# Designing a minibinder against a bacterial Rieske domain

The target is a bacterial Rieske 2Fe-2S domain-containing protein, from a family known for electron transfer. The binder is a 94-residue minibinder.

Target sequence: MAAPLPLLLCRLDELADGAARGFDPAGCGQDSILMVRQGTHLYGYRDLCPHYGDTPMAWRRHAYLNADGTHIVCAAHGALFEIDSGACVRGPCLGQALTPIALTVDASGNVLLTSD

Starting binder: QRYSYFRNAEQFRRFLRHMSDEDARKNFLKNFFEQLAADGVDLSNVDKDEFAAAFLRQDYRRAAEIMKDFPKEFMEENFGEDGVDAILDVLRNQ

Predicted complex (target, then binder):
Amino acid sequence: MAAPLPLLLCRLDELADGAARGFDPAGCGQDSILMVRQGTHLYGYRDLCPHYGDTPMAWRRHAYLNADGTHIVCAAHGALFEIDSGACVRGPCLGQALTPIALTVDASGNVLLTSD
Amino acid sequence: QRYSYFRNAEQFRRFLRHMSDEDARKNFLKNFFEQLAADGVDLSNVDKDEFAAAFLRQDYRRAAEIMKDFPKEFMEENFGEDGVDAILDVLRNQ
């Protein structure tokens, strides 16, 4: 079951510029959300590869970006997704996109999950 | 017992099935080694060429045996206390 919203996920300053990380807000033992920081912007998506719809995006925790940090990558087949839109731009997921997650950063620097 | 990122053995098996295409396995290997290099993981004692060859031909038992030569700290951090043995157990049931 989903936790009550809005839900505090982390502090913005806990995630370095250009870094990505996962979250397990349900406490089920597996991350279900990924987020990527670019400057003061924060982009959130479900940790779910759209190709078959049933596997997570990474092969190890928090490893959502390609090596140069320019794209979100599906580890299983190397599909690349735009960080700021979630759209697949290369590989077998062309025409598909990651499912966005509604995140906000409040005036105090808290990262909140605000909707489904 | 939990595999690092994957919830359970079935999720790991589905991940492997997604790599049934040789191009998918090449993409995984490229990303995998690039991420390890970016993290500074010391693979100097690892037969990377045989690991890659085994992985590409879907010989996951052989690939997992080579993973025993990966740094112990890396294996524990990413695959848990019983890392290679847990991976081998999953792979034996493929």

The site consists mostly of target loops, around Q30, from D54 to A67 and from A75 to H77, along with strand residues V73 and G78. Nothing here is measured in a lab: all structures are predicted, and each outcome reflects a computed rating of the interface.

Each round mutates the reference, meaning the best design so far. Mutations always refer to the binder, and target residues are marked as such.

## Round 1: F6M/A24V/N31H/F74M

Q: Binder F6 and F74 rest on target W59, with F6 also on P56. Binder A24 touches target H77, and N31 target V73. What does replacing all four do?

A: Computed binding goes down. V24 keeps its contact and H31 adds target A75, but neither methionine holds the target steadily. Losing two rings beside the tryptophan is a plausible cause.

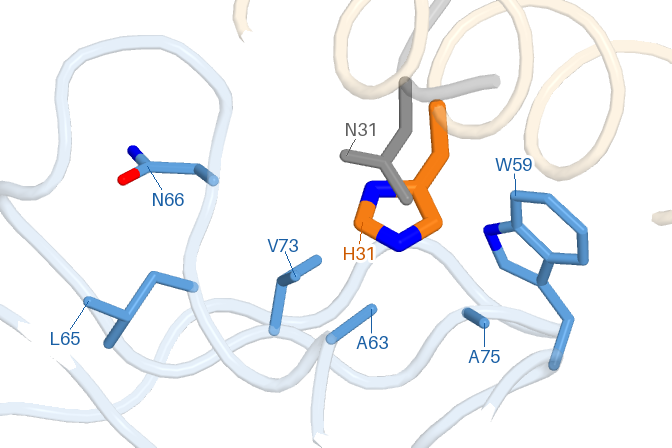
N31H near target V73 and A75, with the old side chain gray, the new one orange and target residues blue. These views use one predicted model apiece and draw its polar contacts as dashes; the discussion ignores those that don't recur across predictions.

## Round 2: S4Y/L36I

Q: Binder S4, in a loop, has no stable contact, while L36 in helix 2 lies against target W59. How do tyrosine and isoleucine compare?

A: The variant scores above the reference and replaces it, so both mutations carry forward. Y4 hydrogen-bonds to target D31 and packs against D31, P56 and A58, while I36 stays on W59. The tyrosine's longer reach probably helps, though it is not tested alone.

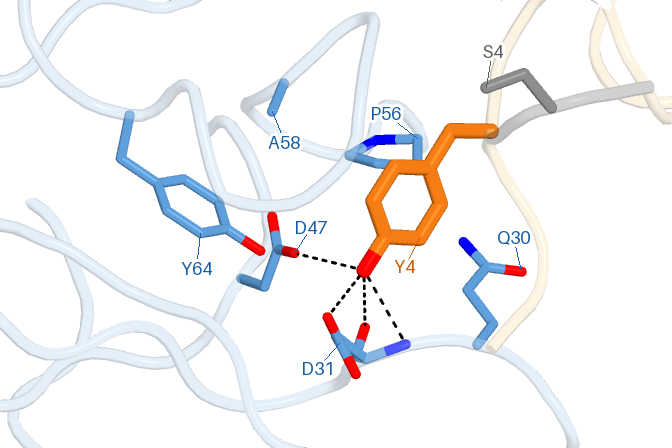
S4Y with target D31, P56 and A58, the old binder laid onto the new pose.

## Round 3: H18R/I36R

Q: Binder H18 touches target Y52 and hydrogen-bonds to D54 and T55, and binder I36 meets target W59. What if both become arginine?

A: Computed binding drops sharply, and the model cannot place the binder reliably. Long, charged side chains may fit poorly at either position.

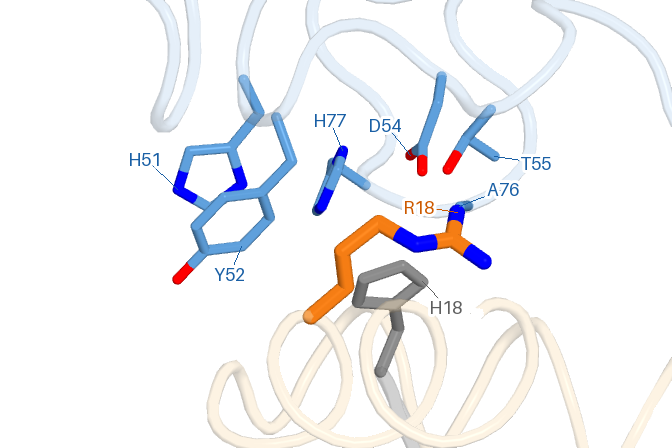
H18R with target Y52, D54 and T55.

## Round 4: Y3E/Y4F/D39E/F74M

Q: Binder Y3 touches target R61, Y4 bonds to target D31, D39 pairs with target R60, and F74 lies on target W59. How does this set fare?

A: It scores far below the reference. E3 and E39 form salt bridges with target R61 and R60, but F4 only grazes target G29, and M74 leaves W59. The charge pairs apparently cannot offset the lost hydroxyl and packing.

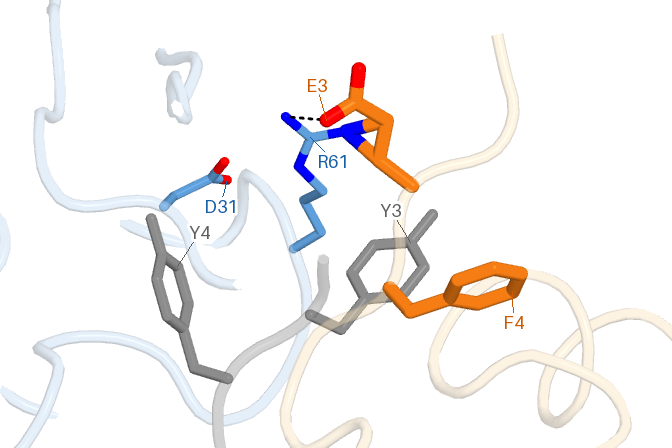
Y4F and Y3E with target D31 and R61, the old binder laid onto the new pose.

## Round 5: Y5F/N78L

Q: Binder Y5 contacts target T55, P56, A58, W59, A75 and A76, hydrogen-bonding to the P56 and A76 backbones. Binder N78 touches target W59. What follows when both lose their polar groups?

A: Computed binding falls steeply, leaving no trustworthy pose. Y5's hydroxyl may anchor this arrangement, although N78L could also be responsible.

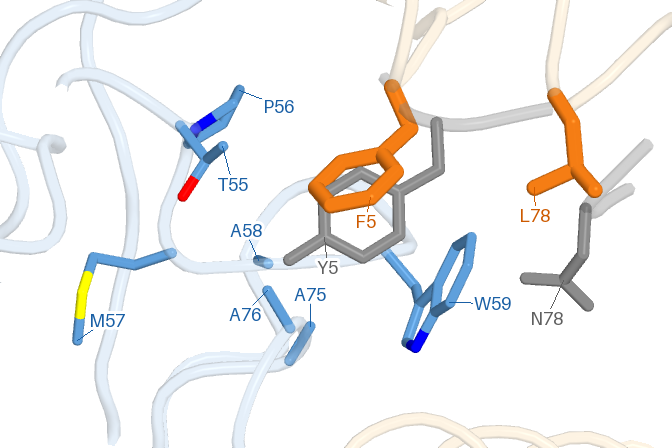
Y5F and N78L with target P56, W59 and A76.

## Round 6: Q1R/Y5L

Q: Binder Q1 touches target R61, and Y5 sits among target P56, W59 and A76. What do arginine and leucine bring?

A: This pair scores below the reference. R1 only brushes target G29. L5 retains target P56, A58 and W59 but makes neither backbone bond, again suggesting that the hydroxyl matters in this pose.

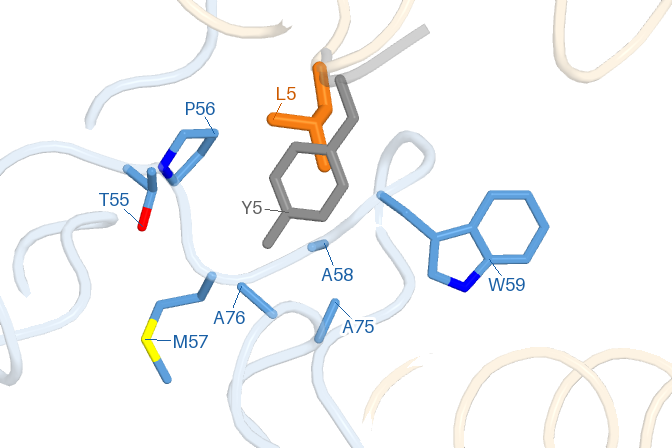
Y5L with target P56, A58 and W59.

## Round 7: R2K/R14F

Q: Binder R2 skims target G29, while R14 in helix 1 forms a salt bridge and a backbone hydrogen bond with target D54. What happens with lysine and phenylalanine?

A: Computed binding declines. K2 reaches target Q30, and F14 lies across target D54, T55 and P56. The ring cannot reproduce arginine's polar bonds, which likely outweighs the extra packing.

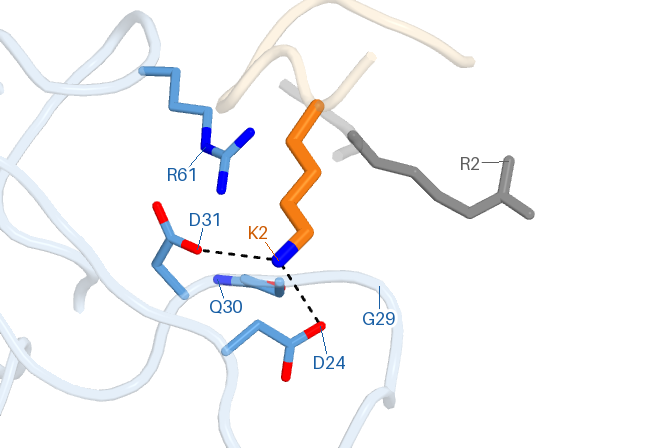
R2K with target G29 and Q30.

## Round 8: I36K/D39L

Q: Binder I36 contacts target W59, and D39 pairs with target R60. What if the nonpolar position becomes charged and the charged one nonpolar?

A: The design scores far below the reference, with no dependable pose. Adding a positive charge near target R60 while removing its acidic partner is probably unfavorable.

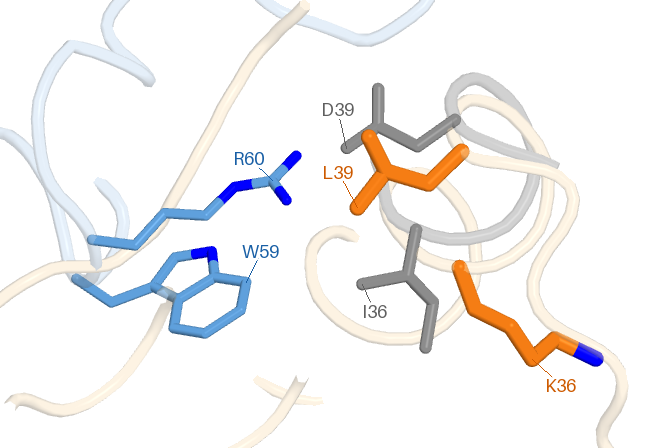
I36K and D39L with target W59 and R60, the variant laid onto the earlier design's pose.

## Round 9: Y3P/D39E/N78E/I87L

Q: Binder Y3, D39 and N78 meet target R61, R60 and W59 respectively, while I87 has no lasting contact. Where does this combination land?

A: Far below the reference in computed binding. P3 loses its contact and L87 gains none, yet both glutamates form salt bridges with target R60. The contacts do not readily explain so large a drop.

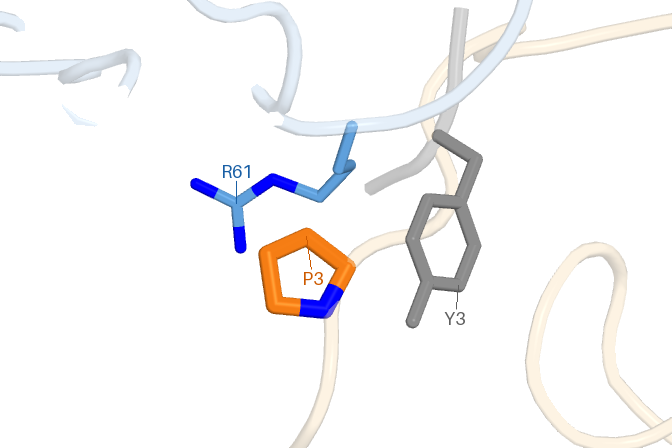
Y3P with target R61, the old binder laid onto the new pose.

## Round 10: A24L/N31S

Q: In helix 2, binder A24 grazes target A76 and N31 rests on target V73. What if the first grows and the second shrinks?

A: Computed binding goes down a long way. L24 reaches target H51 and H77, but S31 nearly loses V73. Binder H18 and M19 also lose contacts, so the leucine may be nudging helix 1 aside.

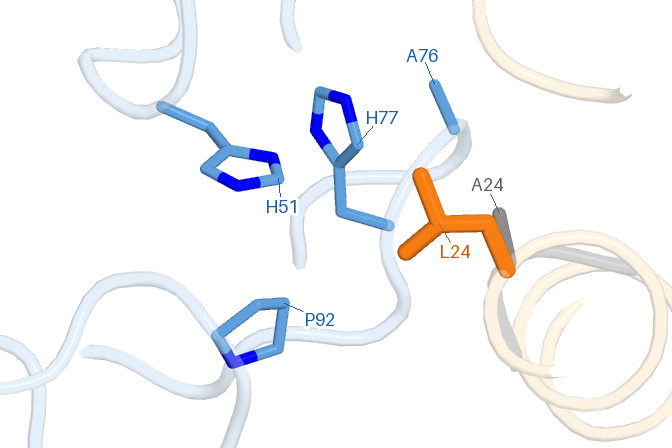
A24L with target H51, A76 and H77.

## Round 11: F6W/Q35K

Q: Binder F6 lies on target W59, and Q35 hydrogen-bonds to target W59 and the L65 backbone. How do a larger ring and a lysine fare?

A: They score far below the reference, and the binder's placement becomes uncertain. Lysine cannot accept hydrogen bonds as glutamine does, and tryptophan may crowd the site.

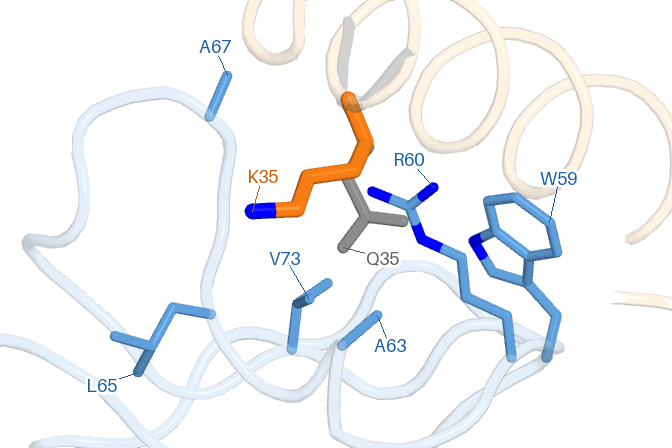
Q35K with target W59, R60 and L65.

## Round 12: Y4R/F12Y

Q: Binder Y4 engages target D31, P56 and A58, whereas F12 has no regular partner. What do arginine and tyrosine change?

A: Computed binding is much lower. R4 merely brushes target W59, forming no salt bridge with D31, and Y12 finds no partner. As in round 4, losing Y4 may be costly.

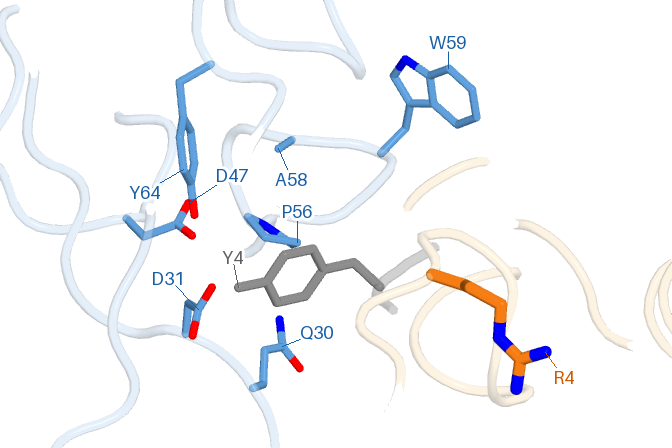
Y4R with target D31, P56, A58 and W59.

## Round 13: F32V/I36W

Q: Binder F32 and I36 both press against target W59. What happens when bulk moves from one to the other?

A: The variant scores far below the reference. Both new residues touch target W59, but binder F28 and F74 no longer do, suggesting that the pocket's shape has been disturbed.

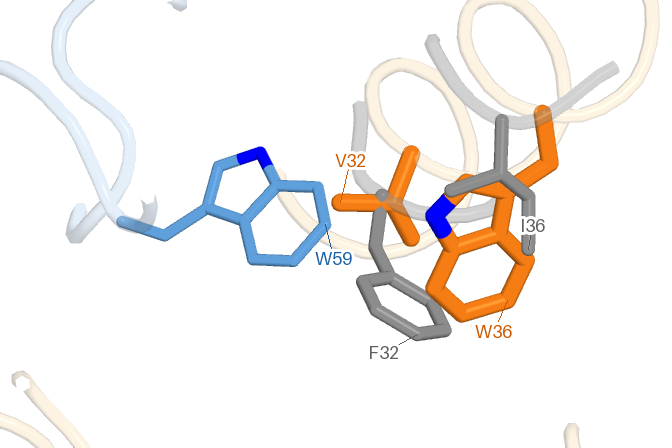
F32V and I36W with target W59.

## Round 14: N8Q/Q11K/H18D/F79Y

Q: Binder N8 has no steady partner, Q11 contacts target Q30 and P56, H18 bonds to target D54 and T55, and F79 touches target W59. What do these four mutations do?

A: Computed binding goes up greatly, and this becomes the reference, carrying all four forward. The pose shifts. Q8 hydrogen-bonds to the target's G29 backbone, K11 to its A58 and W59 backbones, D18 to its T55, and Y79 to its W59.

Binder Y4 moves to target C28 and G29, and binder F15 now occupies the patch that Y5 held. The new hydrogen bonds probably support this arrangement, but no single mutation can be credited.

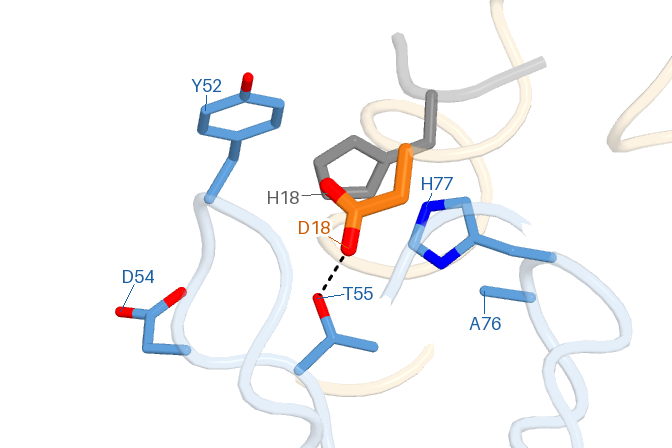
H18D with target D54, T55 and H77.

## Round 15: L16Q/Y79E

Q: Binder L16 and Y79 both pack against target W59, and Y79 also bonds to it and touches R60. How do glutamine and glutamate compare?

A: They score far below the new reference. Neither keeps a stable contact, and the pose moves. The tryptophan likely needs a largely nonpolar enclosure.

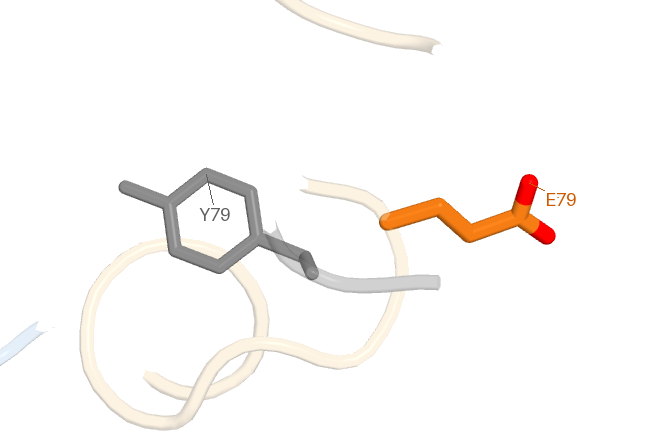
Y79E, the old binder laid onto the new pose, with no target residue close enough to draw.

## Round 16: F12S/F15Q/D39I/Y79I

Q: Binder F12, F15 and Y79 surround target W59, F15 also spans target T55, P56, A58, A75 and A76, and D39 pairs with target R60. What follows from changing them together?

A: Computed binding plunges, and no reliable pose emerges. Removing three rings and a salt bridge probably dismantles the center of the interface.

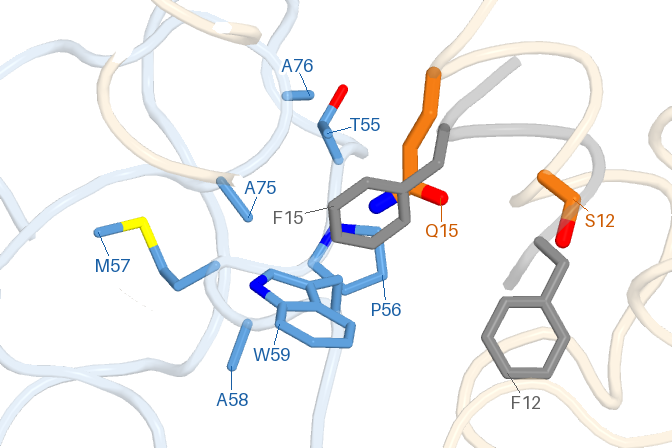
F15Q and F12S with target P56, W59 and A75.

## Round 17: Y3L/F15Y/A38D/D39T

Q: Binder Y3 is now free of steady contacts, F15 fills the patch beside target W59, A38 touches target A67, and D39 pairs with target R60. How does this set score?

A: Below the reference. L3 reaches target C28, and Y15 bonds to the target's P56, A58 and W59 backbones. However, D38 and T39 only graze their partners, so the lost salt bridge and packing may outweigh those gains.

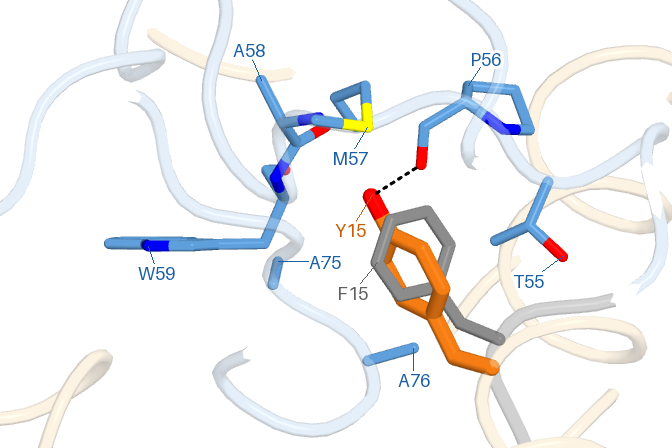
F15Y with target P56, A58 and W59.

## Round 18: Q1H/Y4Q/F15V/N31T

Q: Binder Q1 has no stable contact, Y4 lies on target C28 and G29, F15 covers the patch beside target W59, and N31 meets target V73. What is the effect here?

A: Computed binding goes down substantially. H1 and Q4 hold nothing steadily, while T31 keeps V73. V15 retains only target P56, A75 and A76, and binder K11 loses its backbone bonds. Valine seems too small for this space.

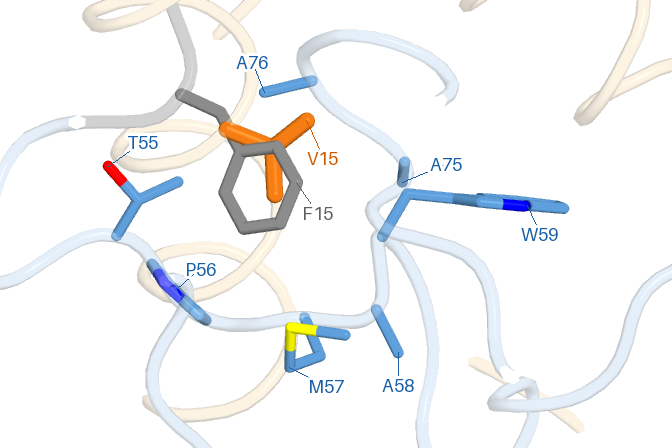
F15V with target P56, W59, A75 and A76.

## Round 19: R14N/A38F

Q: Binder R14 touches target D54 and T55 and bonds to the D54 backbone, while A38 sits against target A67. What do asparagine and phenylalanine do?

A: The design scores far below the reference. F38 keeps A67, but N14 scarcely reaches target D54, and binder D18 ends up near that same acid. Losing the arginine may leave their repulsion unbalanced.

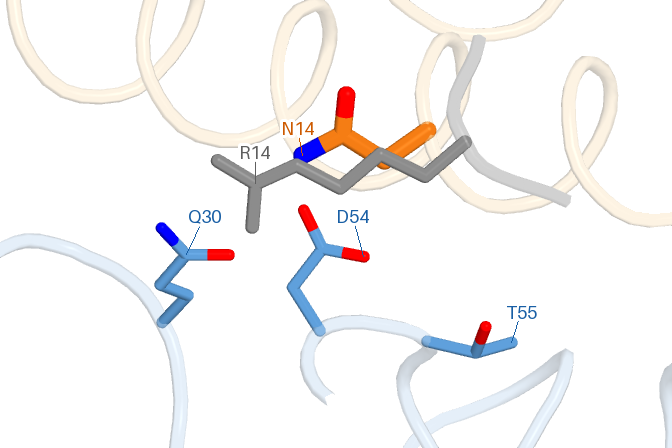
R14N with target D54 and T55.

## The final design

The best design comes from round 14 and carries S4Y/N8Q/Q11K/H18D/L36I/F79Y. It scores far above the start, with a confidently predicted interface.

Final binder: QRYYYFRQAEKFRRFLRDMSDEDARKNFLKNFFEQIAADGVDLSNVDKDEFAAAFLRQDYRRAAEIMKDFPKEFMEENYGEDGVDAILDVLRNQ

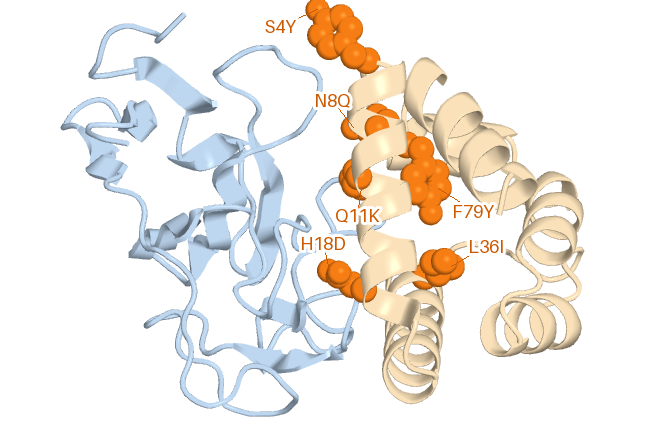
The final complex, with the target pale blue, the binder pale orange and side chains that differ from the start as orange spheres.

## What this target wants

The predictions favor an aromatic and aliphatic pocket around target W59, built from binder F12, F15, L16, F28, F32, Y79 and I87. Position 15 appears to need a ring large enough to span neighboring target residues too. Target R60 is best served by binder D39's salt bridge, hydrogen bonds from Q35 and N78, and packing from I36 and F74.

Around this center, the favored design bonds to the target's backbone through Q8, K11, R14, N27 and Q35. Binder R17 pairs with target D54, D18 bonds to target T55, and Y4 covers target C28 and G29.

Because mutations come in groups, individual preferences remain inferences. The predictions disfavor stripping rings from around target W59, putting positive charge or extra bulk at binder position 36, and replacing binder Y4, R14 or D39. Added salt bridges or hydrogen bonds do not ensure higher computed binding when existing contacts are lost with them.